Designing a nanobody against a HigA antidote protein

The surface this nanobody covers lies on a bacterial addiction module antidote protein of the HigA family. It comprises helical stretches and adjoining loops, which present hydrophobic side chains, acidic groups and exposed backbone.

Target sequence: MHIPANRPPTHPGKILKEEFLILMGITQQELANQLKMSYQRISEIVNEKRGISESTALRLAKFFDTSVEFWFNLQRACNLYYAQKKNLKY

Starting nanobody: QVQLVESGGGLVQPRGSLRLSCAASGFISSINAVSWYRQAPGKEREMVSTILIRNDFKNYSDSVKGRFTISRDNAKNTVYLHMNSLKPEDTAVYYCNALSRYYEPWGQGTQVTVSS

Modelled complex:
């Protein structure tokens, strides 16, 4: 398990925005249309208010031709970081 | 490694046409998308068009919609930008970029000049 010790890992929504949408000139609404997802859900992911579910990871991987694991691993790192932070309070 | 070579730029009259080429070599299986950008003197680089390689999804900036077409030739590992109805505002250095999550390889650019 490889989790950064002192800072949160980059949220997958930031990666989606900065490494995909901005570079390719794809709007959040256009992505929502292509993935058959609501604009609100895409916006919440991009603004780091919502994580990427398994279903969303599959849709992103199909559309952008990435591995599904790329998205899973980004989300899993965030989940483990925050779970560890809760446990370390004790 | 991926290498990109742009070609096809030149001087053209208004309402003329050009075809730009972006030839890829090296580890081309890592390329998920190819985008064209342009940069006019004193301006920031802006996206012009993107093609997603696997599903052939194509995107265009509003300024070029209906005038430019992006396409690819898999046998030649080349992406084309077909530019029609050219305007003086299209004058810029055009760059292609292979959108890979590990590298952002840029070509050297090709100058397009539309006379006024």
């Amino acid at each position: 398990m490889h989790i950064p010790a002192n800072r949160p890992p980059t949220h997958p929504g930031k990666i989606l925005k900065e490494e995909f949408l901005i570079l390719m000139g794809i709007t959040q609404q256009e992505l929502a249309n292509q993935l058959k997802m609501s604009y609100q859900r895409i916006s919440e992911i991009v603004n780091e208010k919502r994580g990427i579910s398994e279903s969303t990871a599959l849709r992103l991987a199909k559309f952008f031709d990435t591995s599904v694991e790329f998205w899973f691993n980004l989300q899993r790192a965030c989940n483990l970081y925050y779970a560890q932070k809760k446990n370390l309070k004790y | 490694q991926v290498q990109l070579v742009e070609s096809g730029g030149g001087l053209v009259q208004p309402r003329g046409s050009l075809r730009l080429s972006c030839a890829a070599s090296g580890f081309i299986s890592s390329i998920n998308a190819v985008s064209w950008y342009r940069q006019a003197p004193g301006k920031e680089r802006e996206m012009v068009s993107t093609i997603l390689i696997r599903n052939d999804f194509k995107n265009y900036s509003d300024s070029v919609k209906g005038r430019f077409t992006i396409s690819r030739d898999n046998a030649k590992n080349t992406v084309y930008l077909h530019m029609n109805s050219l305007k003086p505002e299209d004058t810029a250095v055009y760059y292609c970029n292979a959108l890979s999550r590990y590298y952002e390889p840029w070509g050297q650019g090709t100058q397009v000049t539309v006379s006024s």

Every structure and outcome here is a computed prediction, not a laboratory measurement. Numbering is sequential along each chain, not by an antibody scheme. Each mutant edits the binder and is compared with the incumbent, the best design so far.

Problem: Would the binder be predicted to bind better or worse after p.Leu99His?

Solution: Better, so the edit is kept. In CDR3, leucine rests against target Met24, while histidine reaches Leu23 as well. Its flat ring may cover this helical patch more fully.

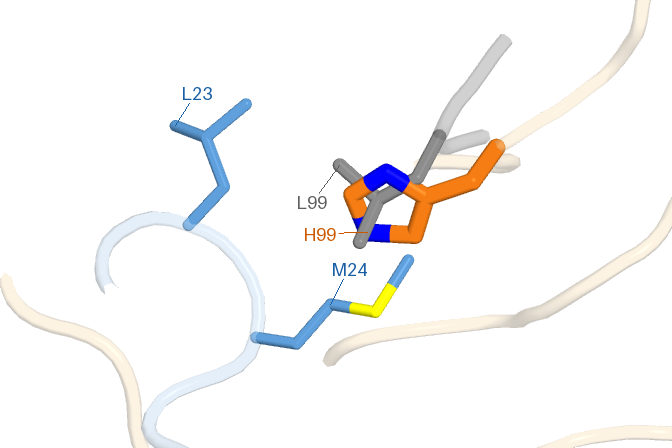
The p.Leu99His edit beside target Leu23 and Met24, with the old side chain gray, the new one orange and target residues blue. Here and below, any dashes link polar atoms that lie close in one sampled model; the description keeps to bonds found in a majority of the models.

Problem: Does p.Asn59Phe tend to improve or spoil predicted binding?

Solution: It spoils it badly. The CDR2 asparagine hydrogen-bonds to the backbone of target Met24 and Gly25. Phenylalanine's side chain cannot, which may be why no reliable pose emerges.

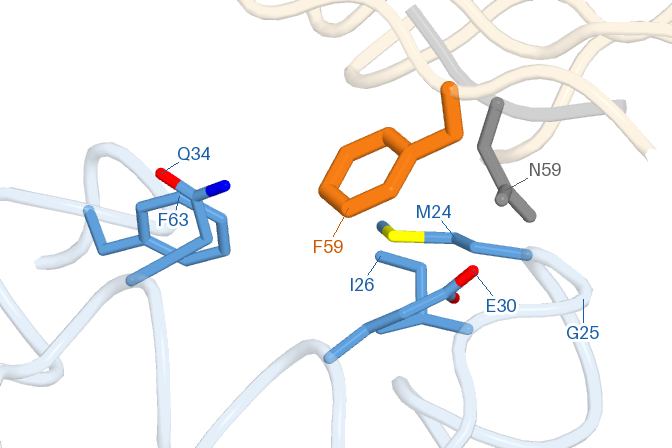
The p.Asn59Phe edit near target Met24, Gly25 and Ile26.

Problem: Which prediction fits p.Phe57Thr: better, worse or tie?

Solution: Far worse, with no dependable complex. The CDR2 ring lies against target Ile26, Gln34 and Phe63, and threonine is probably too small to span them.

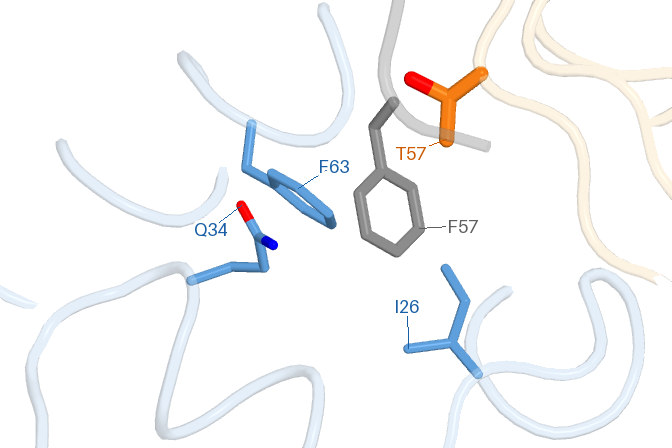
The p.Phe57Thr edit near target Ile26, Gln34 and Phe63.

Problem: Would modelled binding be better or worse after p.Asn32Arg?

Solution: Better, and the edit joins the incumbent. This CDR1 position keeps its contact and backbone hydrogen bond with target Asp65 and now reaches Thr66, while binder Ala33 gains contact with target Met24. A long, positive side chain plausibly suits this acidic loop.

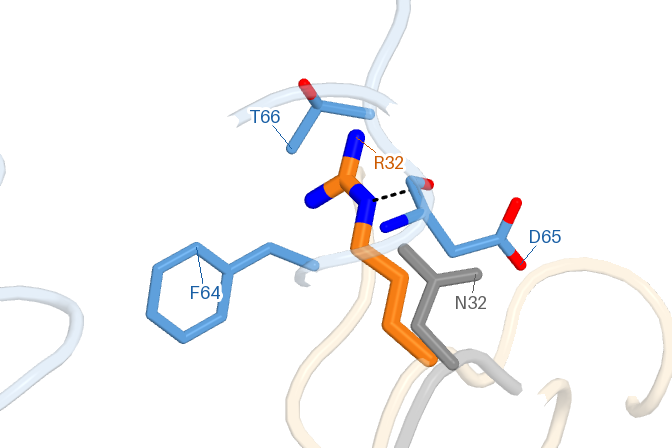
The p.Asn32Arg edit near target Phe64, Asp65 and Thr66.

Problem: Are p.Ser35Asp, p.Leu52Arg and p.Arg54Tyr together expected to improve or spoil binding?

Solution: They spoil it severely, leaving placement uncertain. Previously, binder Ser35 grazed target Leu23 and Met24, Leu52 met target Phe63, and Arg54 formed a salt bridge with target Asp65. New charges beside hydrophobic residues look costly, but this mutant cannot apportion blame.

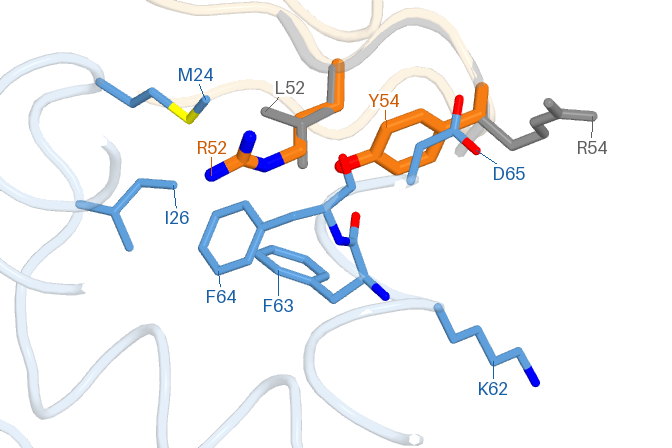
The p.Arg54Tyr and p.Leu52Arg edits, laid onto the earlier pose, near target Phe63 and Asp65.

Problem: Is p.Arg54Lys predicted to be better, worse or a tie?

Solution: A tie, so the incumbent stays. Lysine in CDR2 still leans on target Asp65, though without arginine's salt bridge. Keeping a positive charge nearby may suffice.

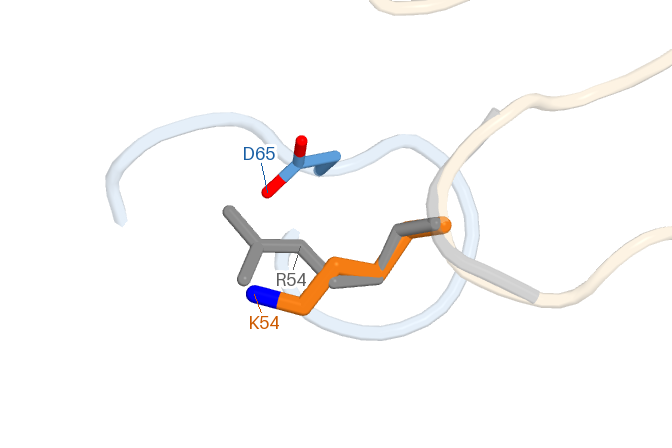
The p.Arg54Lys edit beside target Asp65.

Problem: Would predicted binding be better or worse after p.Arg32His, p.Ala33Val and p.Ser35Gly?

Solution: Much worse, and no trustworthy pose remains. The original CDR1 residues meet target Asp65, Thr66 and Met24. Shortening the arginine or crowding the methionine could matter, but the effects are inseparable here.

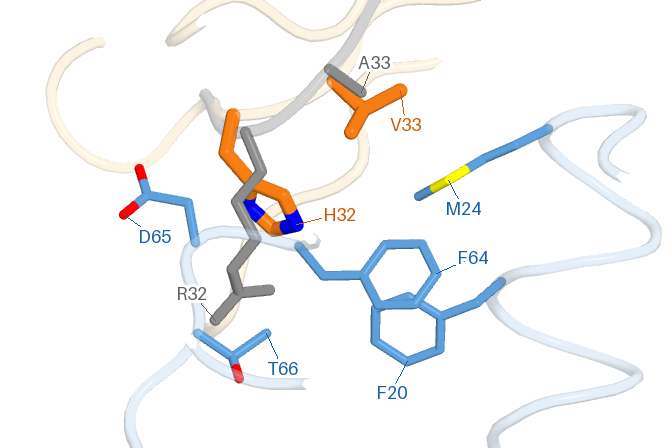
The p.Arg32His and p.Ala33Val edits near target Met24, Asp65 and Thr66.

Problem: Does p.Phe57Ile tend to improve or spoil modelled binding?

Solution: It spoils it greatly, with no settled placement. The incumbent's ring touches target Ile26, Glu30, Gln34 and Phe63. Isoleucine is hydrophobic too, so greasiness alone seems insufficient.

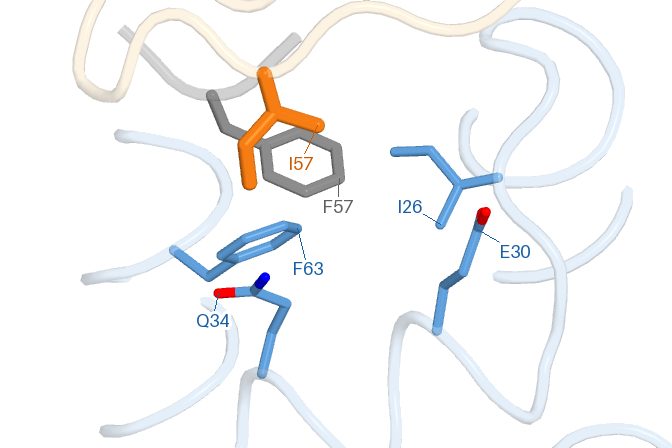
The p.Phe57Ile edit near target Ile26, Glu30, Gln34 and Phe63.

Problem: Which prediction suits p.Phe57Leu: better, worse or tie?

Solution: Far worse, again without a credible pose. Leucine branches farther from the backbone than isoleucine, yet apparently cannot replace a broad, flat ring between target Ile26 and Phe63.

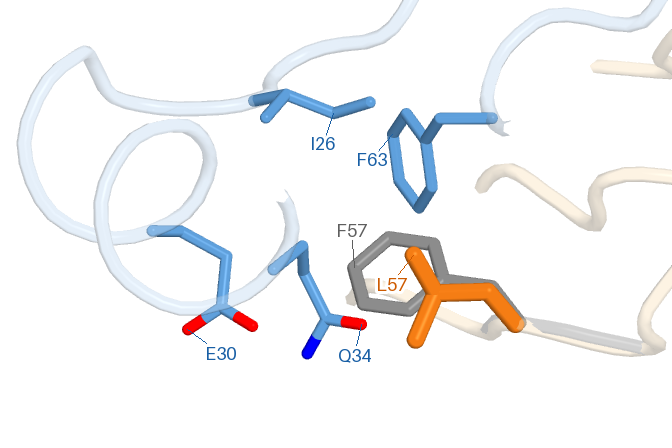
The p.Phe57Leu edit, laid onto the earlier pose, near target Ile26 and Phe63.

Problem: Would the binder be expected to bind better or worse after p.Ser35Val, p.Arg54Asn and p.Asn59Trp?

Solution: Far worse. Binder Val35 still only brushes the target, and Asn54 trades the salt bridge for a hydrogen bond to target Lys62's backbone. Binder Trp59 bonds to target Gly25 but no longer Met24. Binder Arg32 loses its close fit against the target loop, and Tyr37 its bond to target Leu23. No single edit can be blamed.

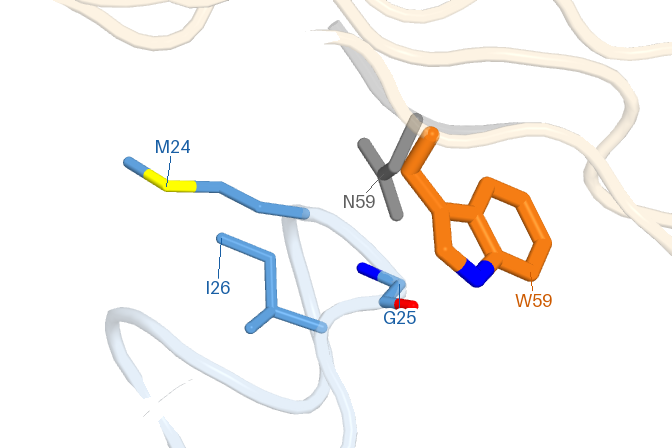
The p.Asn59Trp edit near target Met24, Gly25 and Ile26.

Problem: Is p.Thr50Val predicted to improve or spoil binding?

Solution: It spoils it sharply. Valine in CDR2 still touches target Met24 but lacks the hydroxyl that bonded to its backbone. Binder Met47 and Asn59 also lose hold of that residue. Since the shapes are similar, the hydroxyl probably anchors this region.

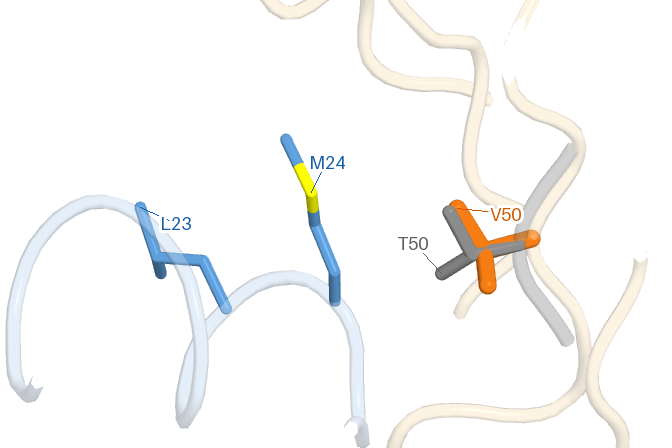
The p.Thr50Val edit beside target Leu23 and Met24.

Problem: Is the prediction for p.Asn59Tyr better, worse or a tie?

Solution: Far worse. Tyrosine contacts target Gly25, Ile26 and Glu30 but gives up the backbone hydrogen bonds. Binder Glu104 gains target Leu23, while binder Met47 and Phe57 lose target Met24 and Ile26, respectively. Bulk seems a poor substitute for a well-placed amide.

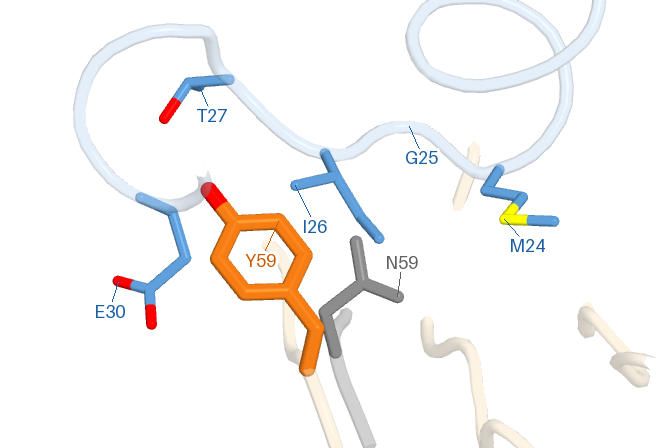
The p.Asn59Tyr edit near target Gly25, Ile26 and Glu30.

Problem: Would computed binding be better or worse after p.Ser35Asp alone?

Solution: Much worse, with no convincing complex. Serine only skims target Leu23 and Met24, but a charge there is probably hard to bury. This edit could by itself account for the earlier setback that included it.

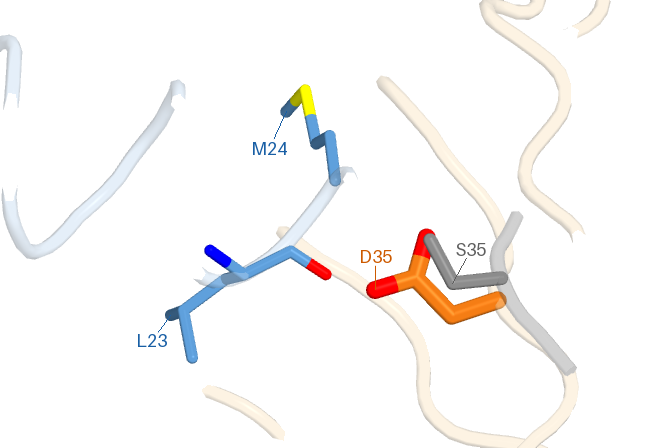
The p.Ser35Asp edit near target Leu23 and Met24.

Problem: Do p.Arg32Leu, p.Leu52Gln and p.His99Ile together improve or spoil predicted binding?

Solution: They spoil it heavily, leaving the pose unresolved. The replaced residues contact target Asp65 and Thr66, Phe63, and Met24, respectively. Each site changes polarity, and any might be responsible.

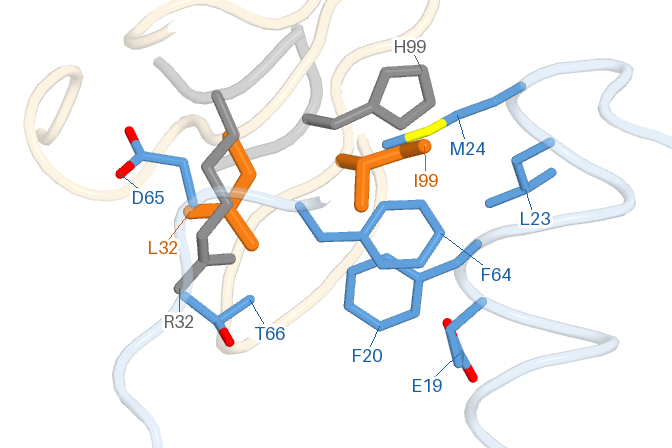
The p.Arg32Leu and p.His99Ile edits near target Leu23, Met24, Asp65 and Thr66.

Problem: Which prediction goes with p.Phe57Asn: better, worse or tie?

Solution: Far worse, with no firm placement. A small polar amide presumably leaves uncovered the surface that the ring fills between target Ile26 and Phe63.

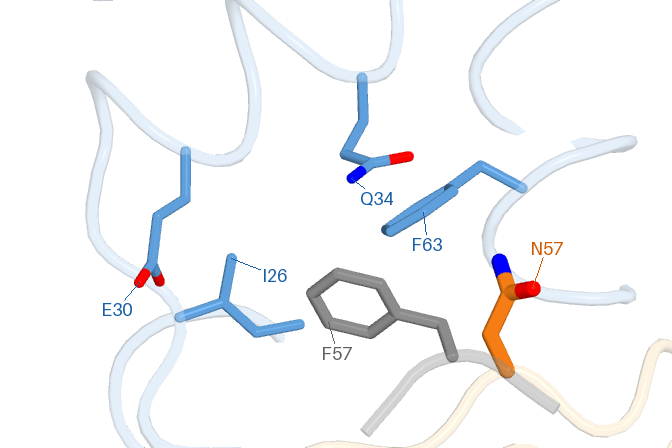
The p.Phe57Asn edit near target Ile26, Glu30, Gln34 and Phe63.

Problem: Would modelled binding be better or worse after p.Asn55Lys?

Solution: Worse. Lysine in CDR2 touches target Phe63 but loses asparagine's bond to its backbone. Binder Arg32 and Asn59 gain hydrogen bonds to target Phe64 and Glu30, yet binder Met47 and Asn59 release target Met24, and binder Arg54 fits less closely against target Asp65. The longer chain may shift the binder's seating.

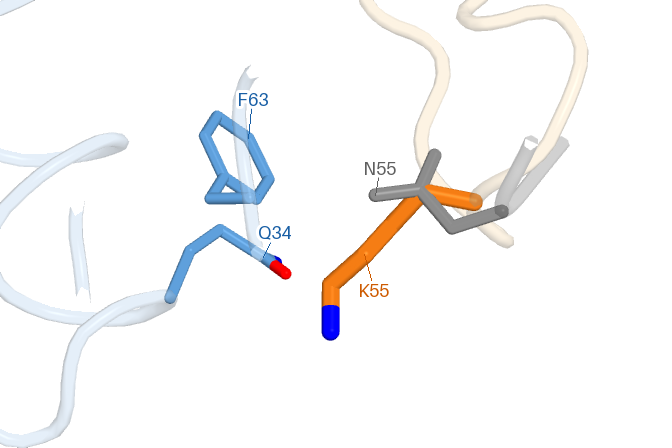
The p.Asn55Lys edit near target Gln34 and Phe63.

Problem: Is p.Ala33Ser expected to improve or spoil binding?

Solution: It spoils it greatly. Alanine nestles against target Met24, whereas serine scarcely reaches it. A hydroxyl may be unwelcome beside methionine, although this small contact change hardly explains so large a drop.

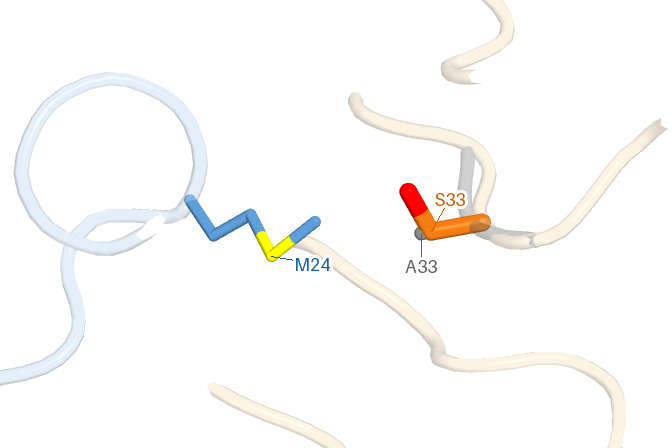
The p.Ala33Ser edit beside target Met24.

Problem: Is p.Asn55Gln predicted to be better, worse or a tie?

Solution: Worse. Glutamine keeps the backbone bond to target Phe63, lies against that residue and adds a bond to Lys62. However, binder Phe57 loses target Glu30, and binder Asn59 its bond to target Met24. As with lysine, extra length seems to disturb the neighbors.

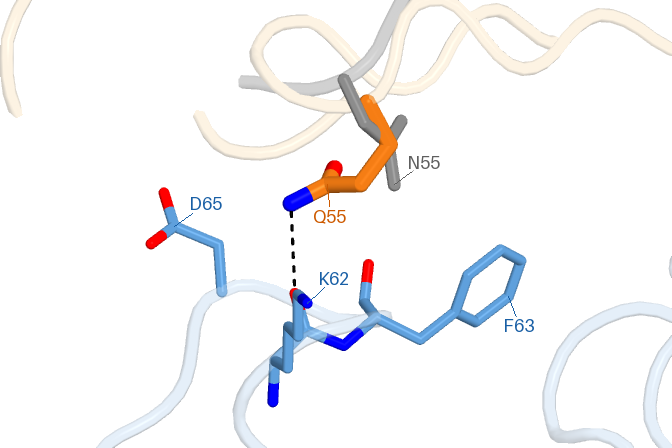
The p.Asn55Gln edit near target Lys62, Phe63 and Asp65.

Problem: Would predicted binding be better or worse after p.Ala33Gly, p.Arg54Lys and p.Phe57Tyr?

Solution: Better, and all are kept. Binder Tyr57 preserves the ring's contacts and adds a hydrogen bond to target Glu30, while binder Lys54 here maintains the salt bridge to target Asp65. Binder Gly33 makes no steady contact, so alanine's touch on target Met24 appears dispensable in this setting. Tyrosine's hydroxyl is a plausible source of the gain, but it is not tested alone.

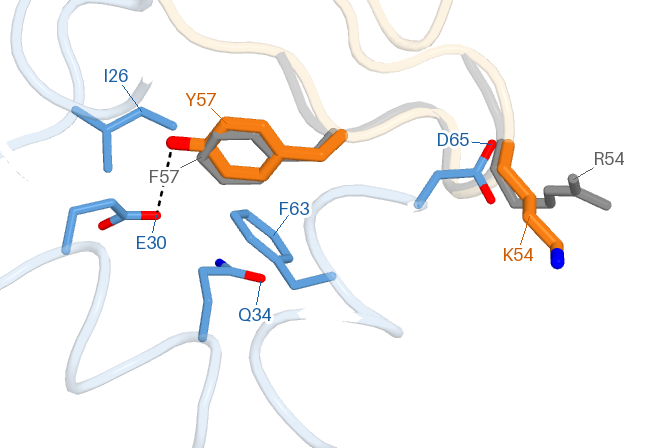
The p.Phe57Tyr and p.Arg54Lys edits near target Glu30, Phe63 and Asp65.

The best design overall carries p.Asn32Arg, p.Ala33Gly, p.Arg54Lys, p.Phe57Tyr and p.Leu99His. It is predicted to bind far better than the start, with a confidently modelled interface.

Final nanobody: QVQLVESGGGLVQPRGSLRLSCAASGFISSIRGVSWYRQAPGKEREMVSTILIKNDYKNYSDSVKGRFTISRDNAKNTVYLHMNSLKPEDTAVYYCNAHSRYYEPWGQGTQVTVSS

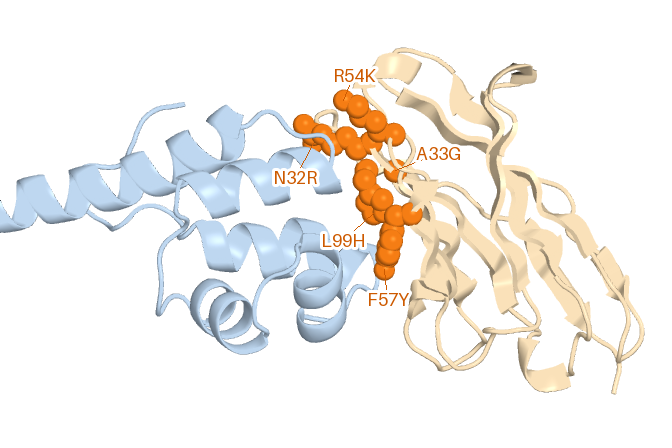
The whole final complex, with the target pale blue, the binder pale orange and side chains differing from the start as orange spheres.

What does this target want? Around target Leu23, Met24 and Gly25, the predictions favor backbone hydrogen bonds from binder Thr50 and Asn59, accompanied by framework Tyr37, with Met47, Leu52 and His99 covering the methionine. They favor an aromatic ring at binder position 57, a short amide at 55 for target Phe63's backbone, and long, positive side chains at binder positions 32 and 54 beside target Asp65.

The predictions disfavor a nonaromatic residue at binder position 57, bulky rings at 59, losing the hydroxyl at 50 and lengthening 55. They also favor keeping binder positions 33 and 35 small, avoiding serine at 33 and aspartate at 35.